The starting design is a 66-residue minibinder against a lineage-specific thermal regulator protein from unclassified bacterial viruses, possibly just one domain of it.

Target: MTNTETLVLRTLYNKELSGLQVIESIADIKGKSLDIGLFYPVFQKLEEKELIKSRWGTERSSDRGGARKRYYRLTQSGEKALADIQGFDNSLDWDFA

Starting design: MPKLDLRKLSPEERREYRIAYRYLKRLERRLLRAMKEKDPDAAFESFKPEMLAAWFRYMAAARKAQ

Computed backbone of the complex, before any changes:
């Protein structure tokens, strides 16, 4: 699993976020702007692996002419994968230490 | 990010790489423009099929230069 995939899982821990909210949170963590297009294959792969799932939000579409947001959350498998990664990270470390 | 050595590509493979890369970057600019004109979340999701196809094409071409 790539570092970007891991960051997506970490960002969604105990949260439900839109795709752009996930990207923004990762950008804040890394302290730089990110290529938004990069995340399409990342979200697709995680969803195919059933580590995340998505739903449409309940926002009214008629306000400002906008459409509903697509929200992502961890599945039970995603939560397990994140827990396994955190154990693995402790043994390897410290790309950031 | 994969390390790329374009010298590993044949002329035909290098041409495909350049076309795929340019298309992907043009599509990203269209996405950013659409996000400014409309609901950014809706634009992000509506571009998904074309962006995935562009990324698959680019990654296949770039893999040959790894």
């Amino acid at each position: 699993m790539t570092n970007t995939e891991t960051l997506v899982l970490r960002t969604l821990y105990n949260k439900e976020l839109s795709g752009l909210q996930v990207i923004e949170s990762i950008a804040d963590i890394k302290g730089k702007s990110l290529d938004i297009g990069l995340f399409y294959p990342v979200f697709q792969k995680l969803e195919e692996k059933e580590l995340i799932k998505s739903r449409w939000g309940t926002e009214r579409s008629s306000d400002r002419g906008g459409a509903r947001k697509r929200y992502y959350r961890l599945t039970q498998s995603g939560e397990k994968a994140l827990a396994d990664i955190q154990g693995f990270d402790n043994s390897l470390d410290w790309d950031f230490a | 990010m994969p390390k790329l050595d374009l010298r590993k590509l044949s002329p035909e493979e290098r041409r495909e790489y350049r076309i795929a890369y340019r298309y992907l970057k043009r599509l990203e600019r269209r996405l950013l423009r659409a996000m400014k004109e409309k609901d950014p979340d809706a634009a992000f999701e509506s571009f998904k099929p074309e962006m995935l196809a562009a990324w698959f094409r680019y990654m296949a071409a770039a893999r040959k230069a790894q």

The binder rests two helices on the target. The first brings Lys25 and Glu28 near target Asp35, along with the hydrophobic Leu31 and Met35. The second runs from the target's loop at Lys69, across Tyr40, to Pro41. All structures and outcomes here are computed, not measured. Each design makes swaps in the template, meaning the best design so far.

## Design 1

Problem: What happens when K25L and M35R in the first helix join A42Y in the second?

Solution: By the model, binding becomes far less likely, with no reliable pose. Binder Lys25 forms a salt bridge with target Asp35 in the template, Met35 lies against target Leu20 and Ile36, and Ala42 grazes target Ala67. Losing the ion pair or putting a charge on the hydrophobic patch could each be costly, but their effects cannot be separated.

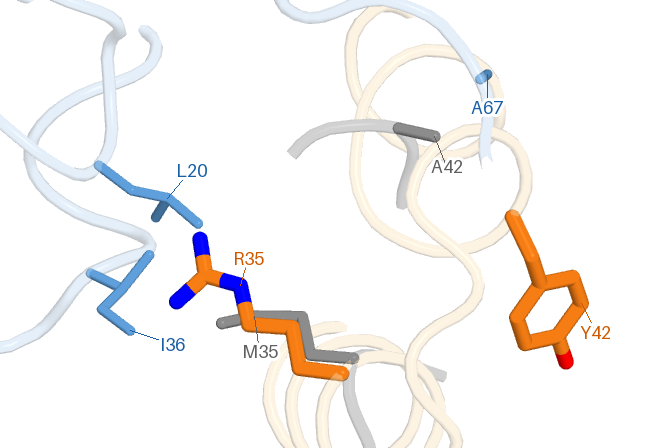
M35R and A42Y are overlaid on the template's pose near target Leu20, Ile36 and Ala67, with old side chains gray, new ones orange and target residues blue. Dashes in these pictures mark polar contacts in a single prediction; the discussion ignores those that don't recur across predictions.

## Design 2

Problem: How does A43W in the second helix fare?

Solution: This design is much less likely to bind, by the model, and has no dependable placement. Binder Ala43 only brushes target Tyr40, so the contacts explain little. A large indole ring may disturb the binder's own packing.

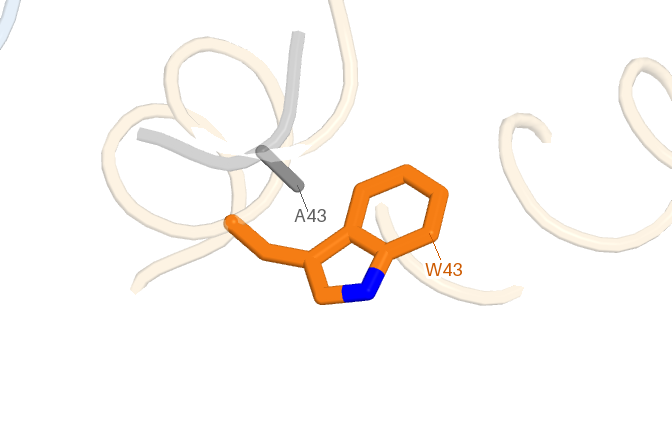
The A43W swap is shown, with no target residue close enough to draw.

## Design 3

Problem: What does E45A do in the second helix?

Solution: The predicted chance of binding falls sharply, and the pose becomes uncertain. In the template, binder Glu45 lies against Trp56 and Arg70 on the target's strands. Alanine probably cannot reach them, and it offers no negative charge to complement the arginine.

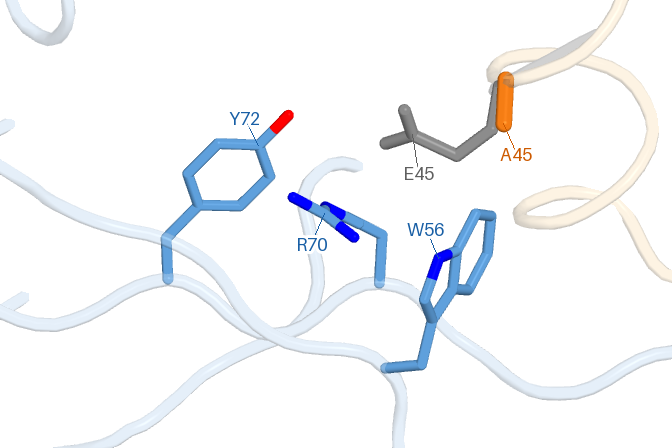
E45A is overlaid on the template's pose beside target Trp56, Arg70 and Tyr72.

## Design 4

Problem: What comes of combining E28K in the first helix with F44H and M51V in the second?

Solution: The model finds binding far less likely and cannot place the binder with confidence. Binder Glu28 sits near the like-charged target Asp35, so lysine seems reasonable there. However, binder Phe44 nestles among target Leu20, Ile23, Ile36, Tyr40 and Phe43, a hydrophobic pocket that may suit polar histidine poorly. Valine also has less reach than Met51, which touches target Tyr40. No single swap can be blamed.

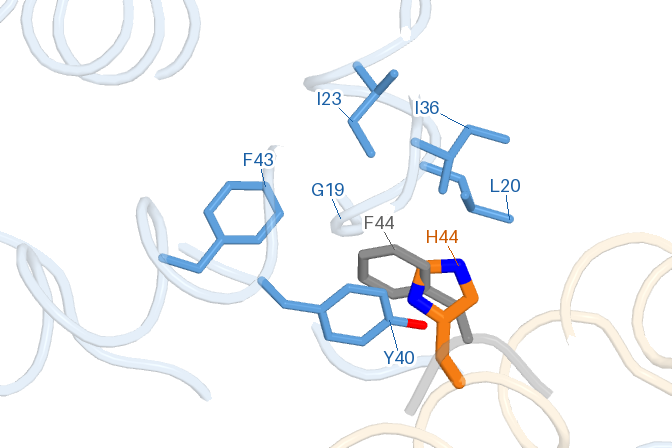
F44H is overlaid on the template's pose among target Leu20, Ile23, Ile36, Tyr40 and Phe43.

## Design 5

Problem: What is the effect of L31K in the first helix?

Solution: Binding is much less likely, by the model, and no trustworthy pose emerges. Binder Leu31 rests on target Tyr40 in the template. Lysine probably brings a charge into a place better served by a nonpolar side chain.

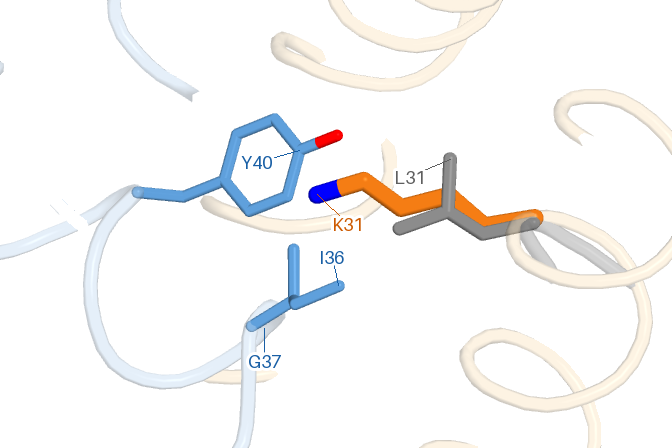
L31K is overlaid on the template's pose near target Ile36, Gly37 and Tyr40.

## Design 6

Problem: How does the charge reversal K48E in the second helix play out?

Solution: The design is more likely to bind, by the model, and becomes the template. Like the lysine, binder Glu48 lies against target Tyr40, but it adds a salt bridge to target Arg70. Binder Glu45 also gains a salt bridge and a backbone hydrogen bond with that arginine, plus contact with target Lys69. Binder Asp41 loses its hydrogen bond to target Ser18. The gain plausibly comes from facing a basic patch with acid instead of another positive charge.

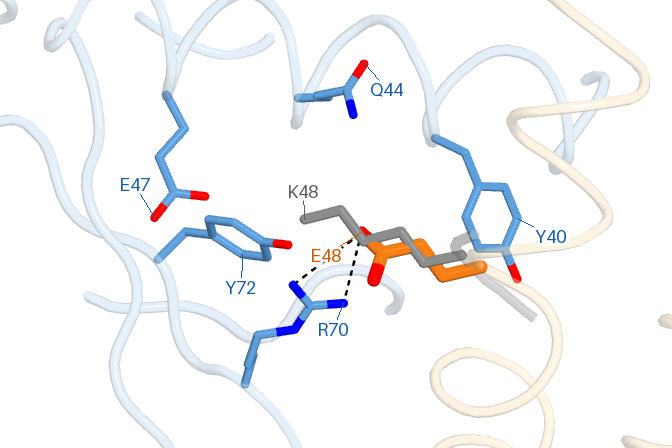
K48E appears with target Tyr40, Gln44, Glu47, Arg70 and Tyr72.

## Design 7

Problem: What does L31E do in the first helix?

Solution: Predicted binding becomes far less likely, without a credible pose. Binder Leu31 touches both Ile36 and Tyr40 of the target in this template. Since lysine fares similarly, the position appears to need hydrophobic packing, which neither charge supplies well.

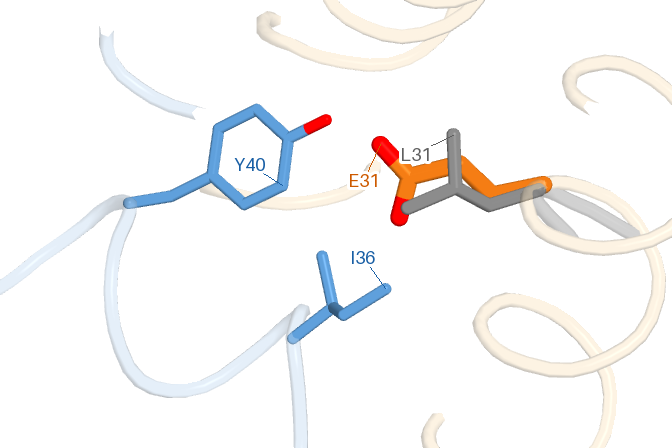
L31E is overlaid on the template's pose beside target Ile36 and Tyr40.

## Design 8

Problem: What follows from K38G in the connecting loop, with F56Y and M59F in the second helix?

Solution: The model rates this design more likely to bind, and all three swaps carry forward in the new template. Binder Phe56 only skims target Gln44, whereas Tyr56 hydrogen-bonds to it and lies against both it and target Pro41. Binder Phe59 also reaches that proline, where Met59 has no lasting contact. Aromatic rings often stack well on proline. Binder position 38 makes no stable contact either way, and the credit belongs to the group.

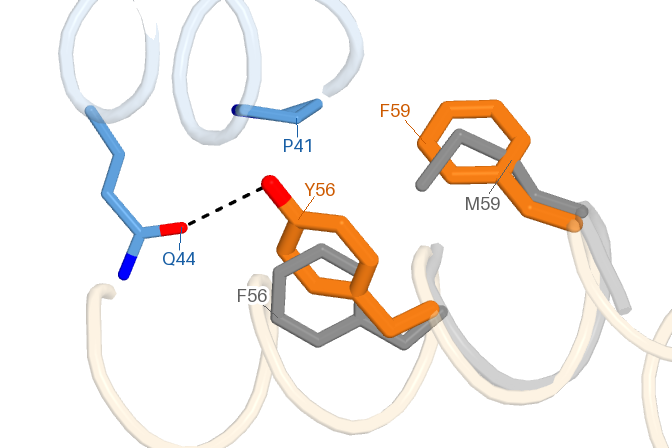
F56Y and M59F appear with target Pro41 and Gln44.

## Design 9

Problem: How do F44T, F47M and Y56F fare together in the second helix?

Solution: They leave the design far less likely to bind, by the model, with its position unresolved. Small, polar threonine is unlikely to fill the pocket that binder Phe44 occupies. Binder Phe47 has only a glancing contact with target Tyr40, and Y56F removes the hydroxyl available to target Gln44. The pocket is a plausible cause, though this design does not isolate it.

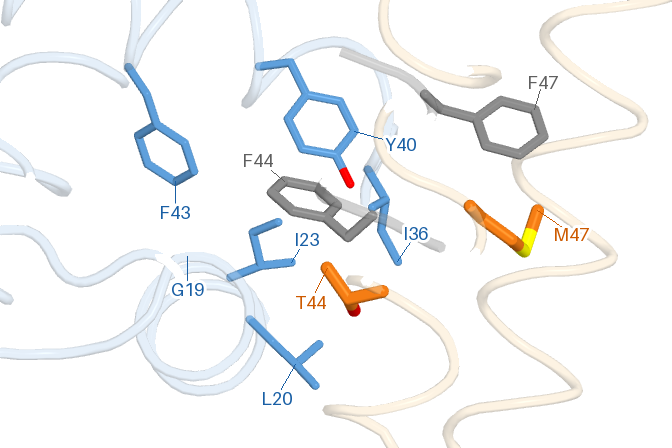
F44T and F47M appear with target Leu20, Ile23, Ile36, Tyr40 and Phe43.

## Design 10

Problem: What does Y56K do by itself in the second helix?

Solution: The modelled likelihood of binding is about the same, and the template stays. Binder Lys56 keeps none of the tyrosine's steady contacts with target Pro41 and Gln44. Those contacts therefore look dispensable, suggesting that the gain in design 8 may owe more to binder Phe59 or Gly38.

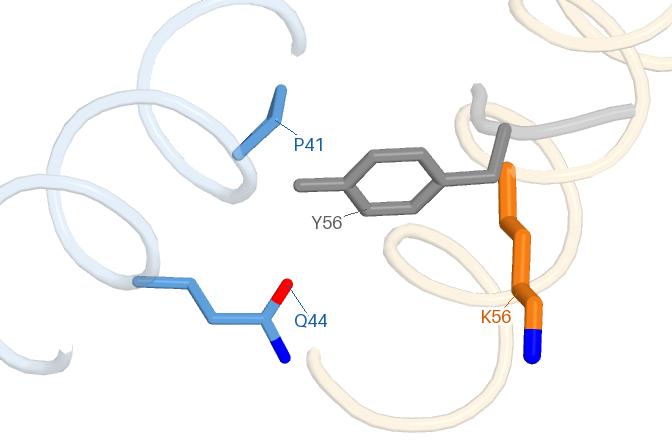
Y56K appears with target Pro41 and Gln44.

## Design 11

Problem: What happens with M51G in the middle of the second helix?

Solution: By the model, the design is much less likely to bind, and no firm pose remains. Binder Met51 covers target Gly37 and Tyr40 in the template. Glycine removes that side chain and tends to loosen helices, and either effect could explain the drop.

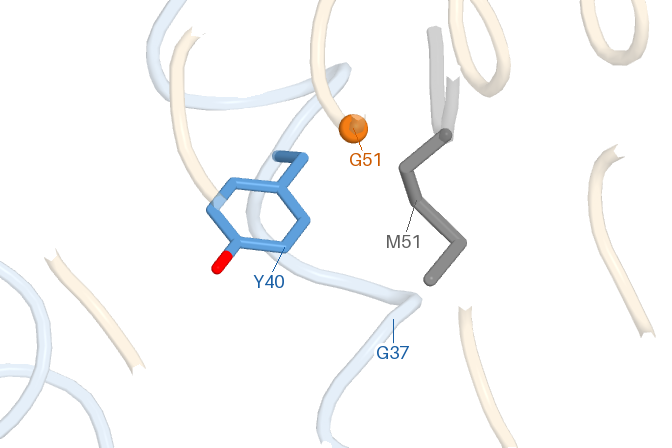
M51G appears with target Gly37 and Tyr40.

## Design 12

Problem: How does E45W in the second helix compare with the template?

Solution: It is less likely to bind, by the model. Binder Trp45 still lies against target Trp56 and Arg70, but it loses the glutamate's salt bridge and backbone hydrogen bond to the arginine, as well as the contact with target Lys69. Together with the larger drop for alanine in an earlier template, this suggests that bulk helps while an acid serves best.

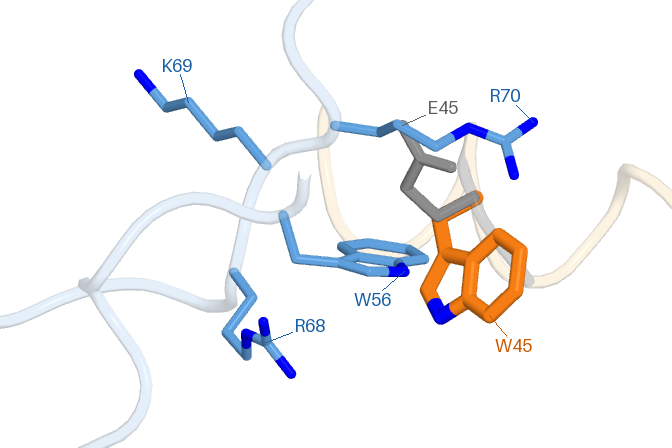
E45W appears with target Trp56, Arg68, Lys69 and Arg70.

## Design 13

Problem: What does F44S do alone in the second helix?

Solution: The predicted chance of binding drops steeply, and the model settles on no convincing pose. Binder Phe44 contacts target Gly19, Leu20, Ile23, Ile36, Tyr40 and Phe43, and makes a backbone hydrogen bond with that tyrosine. Serine would leave this hydrophobic pocket largely empty. As a lone swap, it gives the clearest evidence that the ring anchors the interface.

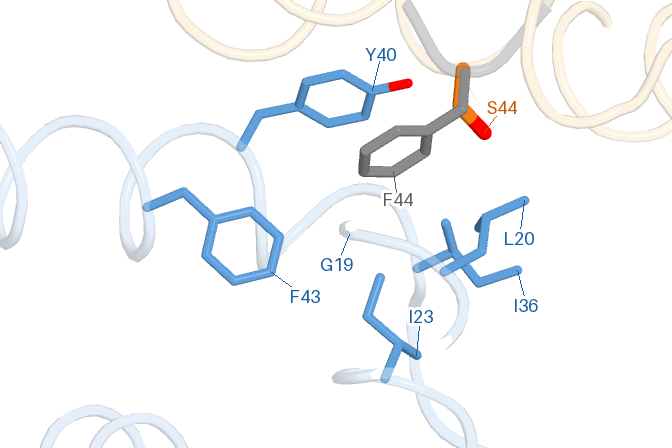
F44S is overlaid on the template's pose among target Leu20, Ile23, Ile36, Tyr40 and Phe43.

## Design 14

Problem: What results from E28D in the first helix, with D41Q and F44L in the second?

Solution: Binding is far less likely, by the model, and the placement is unreliable. Binder Asp28 retains a negative charge that could repel target Asp35, while Gln41 cannot keep Asp41's salt bridge to target Lys69. Binder Leu44 is hydrophobic but may fill the pocket less well than phenylalanine. With the swaps combined, leucine's own effect remains unknown.

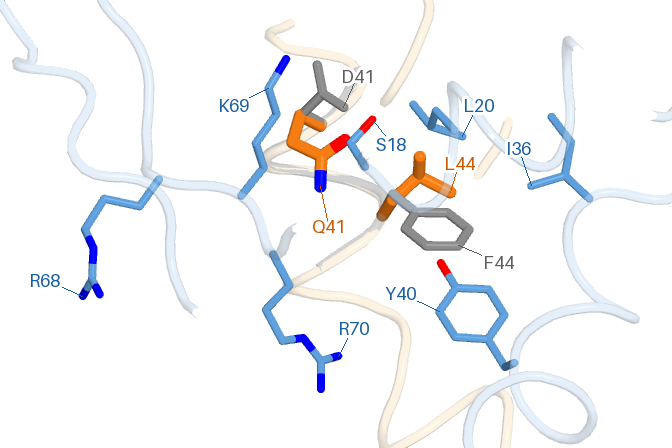
F44L and D41Q are overlaid on the template's pose near target Leu20, Ile36, Tyr40 and Lys69.

## Design 15

Problem: What is the effect of E48M in the second helix?

Solution: The model makes this design less likely to bind. Binder Met48 stays against target Tyr40 but loses the salt bridge to target Arg70, and binder Tyr56 loses its hydrogen bond to target Gln44. Lysine, methionine and glutamate all touch the target tyrosine from position 48, so glutamate's advantage probably lies in its charge.

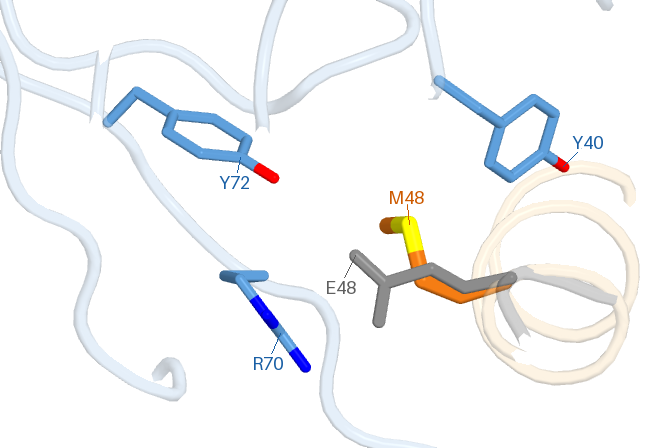
E48M appears with target Tyr40, Arg70 and Tyr72.

## Design 16

Problem: How does L31M in the first helix fare with D41L and W55L in the second?

Solution: The design is much less likely to bind, by the model, and lacks a well-defined pose. In the template, binder Trp55 spreads over target Gly37, Leu38 and Pro41 and hydrogen-bonds to the glycine's backbone. Leucine has neither that broad ring nor its hydrogen-bond donor. D41L also removes the charge paired with target Lys69, while L31M is a milder change beside target Ile36 and Tyr40. Their separate contributions are unknown.

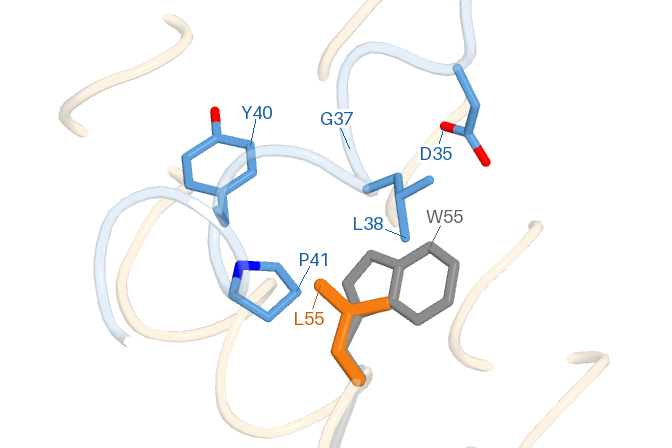
W55L is overlaid on the template's pose near target Gly37, Leu38 and Pro41.

## Design 17

Problem: What do Y21R in the first helix and A42E and Y56F in the second do together?

Solution: By the model, the design is about as likely to bind as the template, which is kept. Binder position 21 has no lasting target contact with either side chain. Binder Glu42 rests on target Ala67, which alanine only grazes, while binder Phe56 gives up the tyrosine's packing and hydrogen bond and just brushes target Gln44. The effects may offset each other, though design 10 also suggests that position 56 is tolerant.

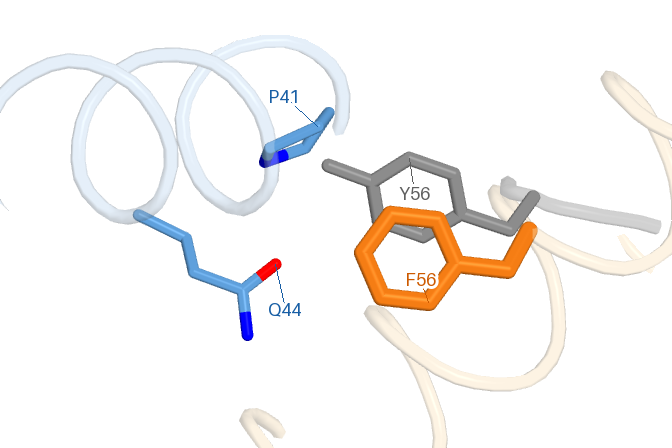
Y56F appears with target Pro41 and Gln44.

## What the predictions favor

The best overall is design 8, which carries K38G, K48E, F56Y and M59F. By the model it is far more likely to bind than the starting design, and its interface is confidently predicted.

Final design: MPKLDLRKLSPEERREYRIAYRYLKRLERRLLRAMKEGDPDAAFESFEPEMLAAWYRYFAAARKAQ

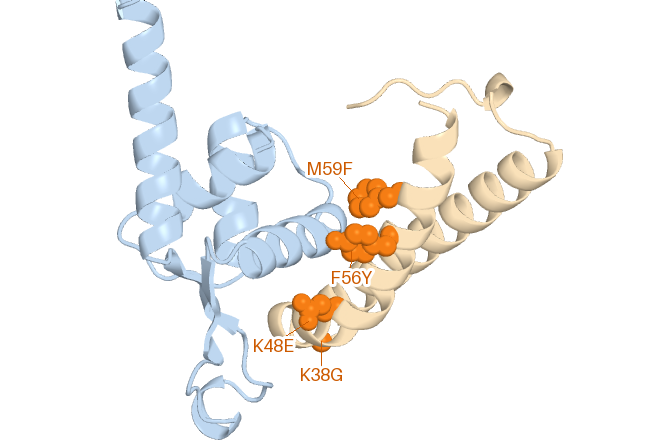
The final complex shows the target in pale blue and the binder in pale orange, with side chains that differ from the start as orange spheres.

The predictions favor a hydrophobic center. Binder Phe44 fills the pocket lined by target Leu20, Ile23, Ile36, Tyr40 and Phe43, and binder Leu31 and Met51 flank that tyrosine. Binder Met35 and Leu52 extend the nonpolar surface, though neither is tested alone.

At one end, the target's basic patch favors acids: binder Glu45 and Glu48 pair with target Arg70, and binder Asp41 with target Lys69. At the other, binder Trp55 and Phe59 lay aromatic rings on target Pro41. The evidence for Asp41 and these rings comes only from contacts and combined swaps. Binder position 56 accepts lysine about as well as tyrosine.

The predictions argue against a small polar side chain at binder position 44, either charge at 31, glycine at 51, tryptophan at 43, and giving up the negative charge at 45 or 48.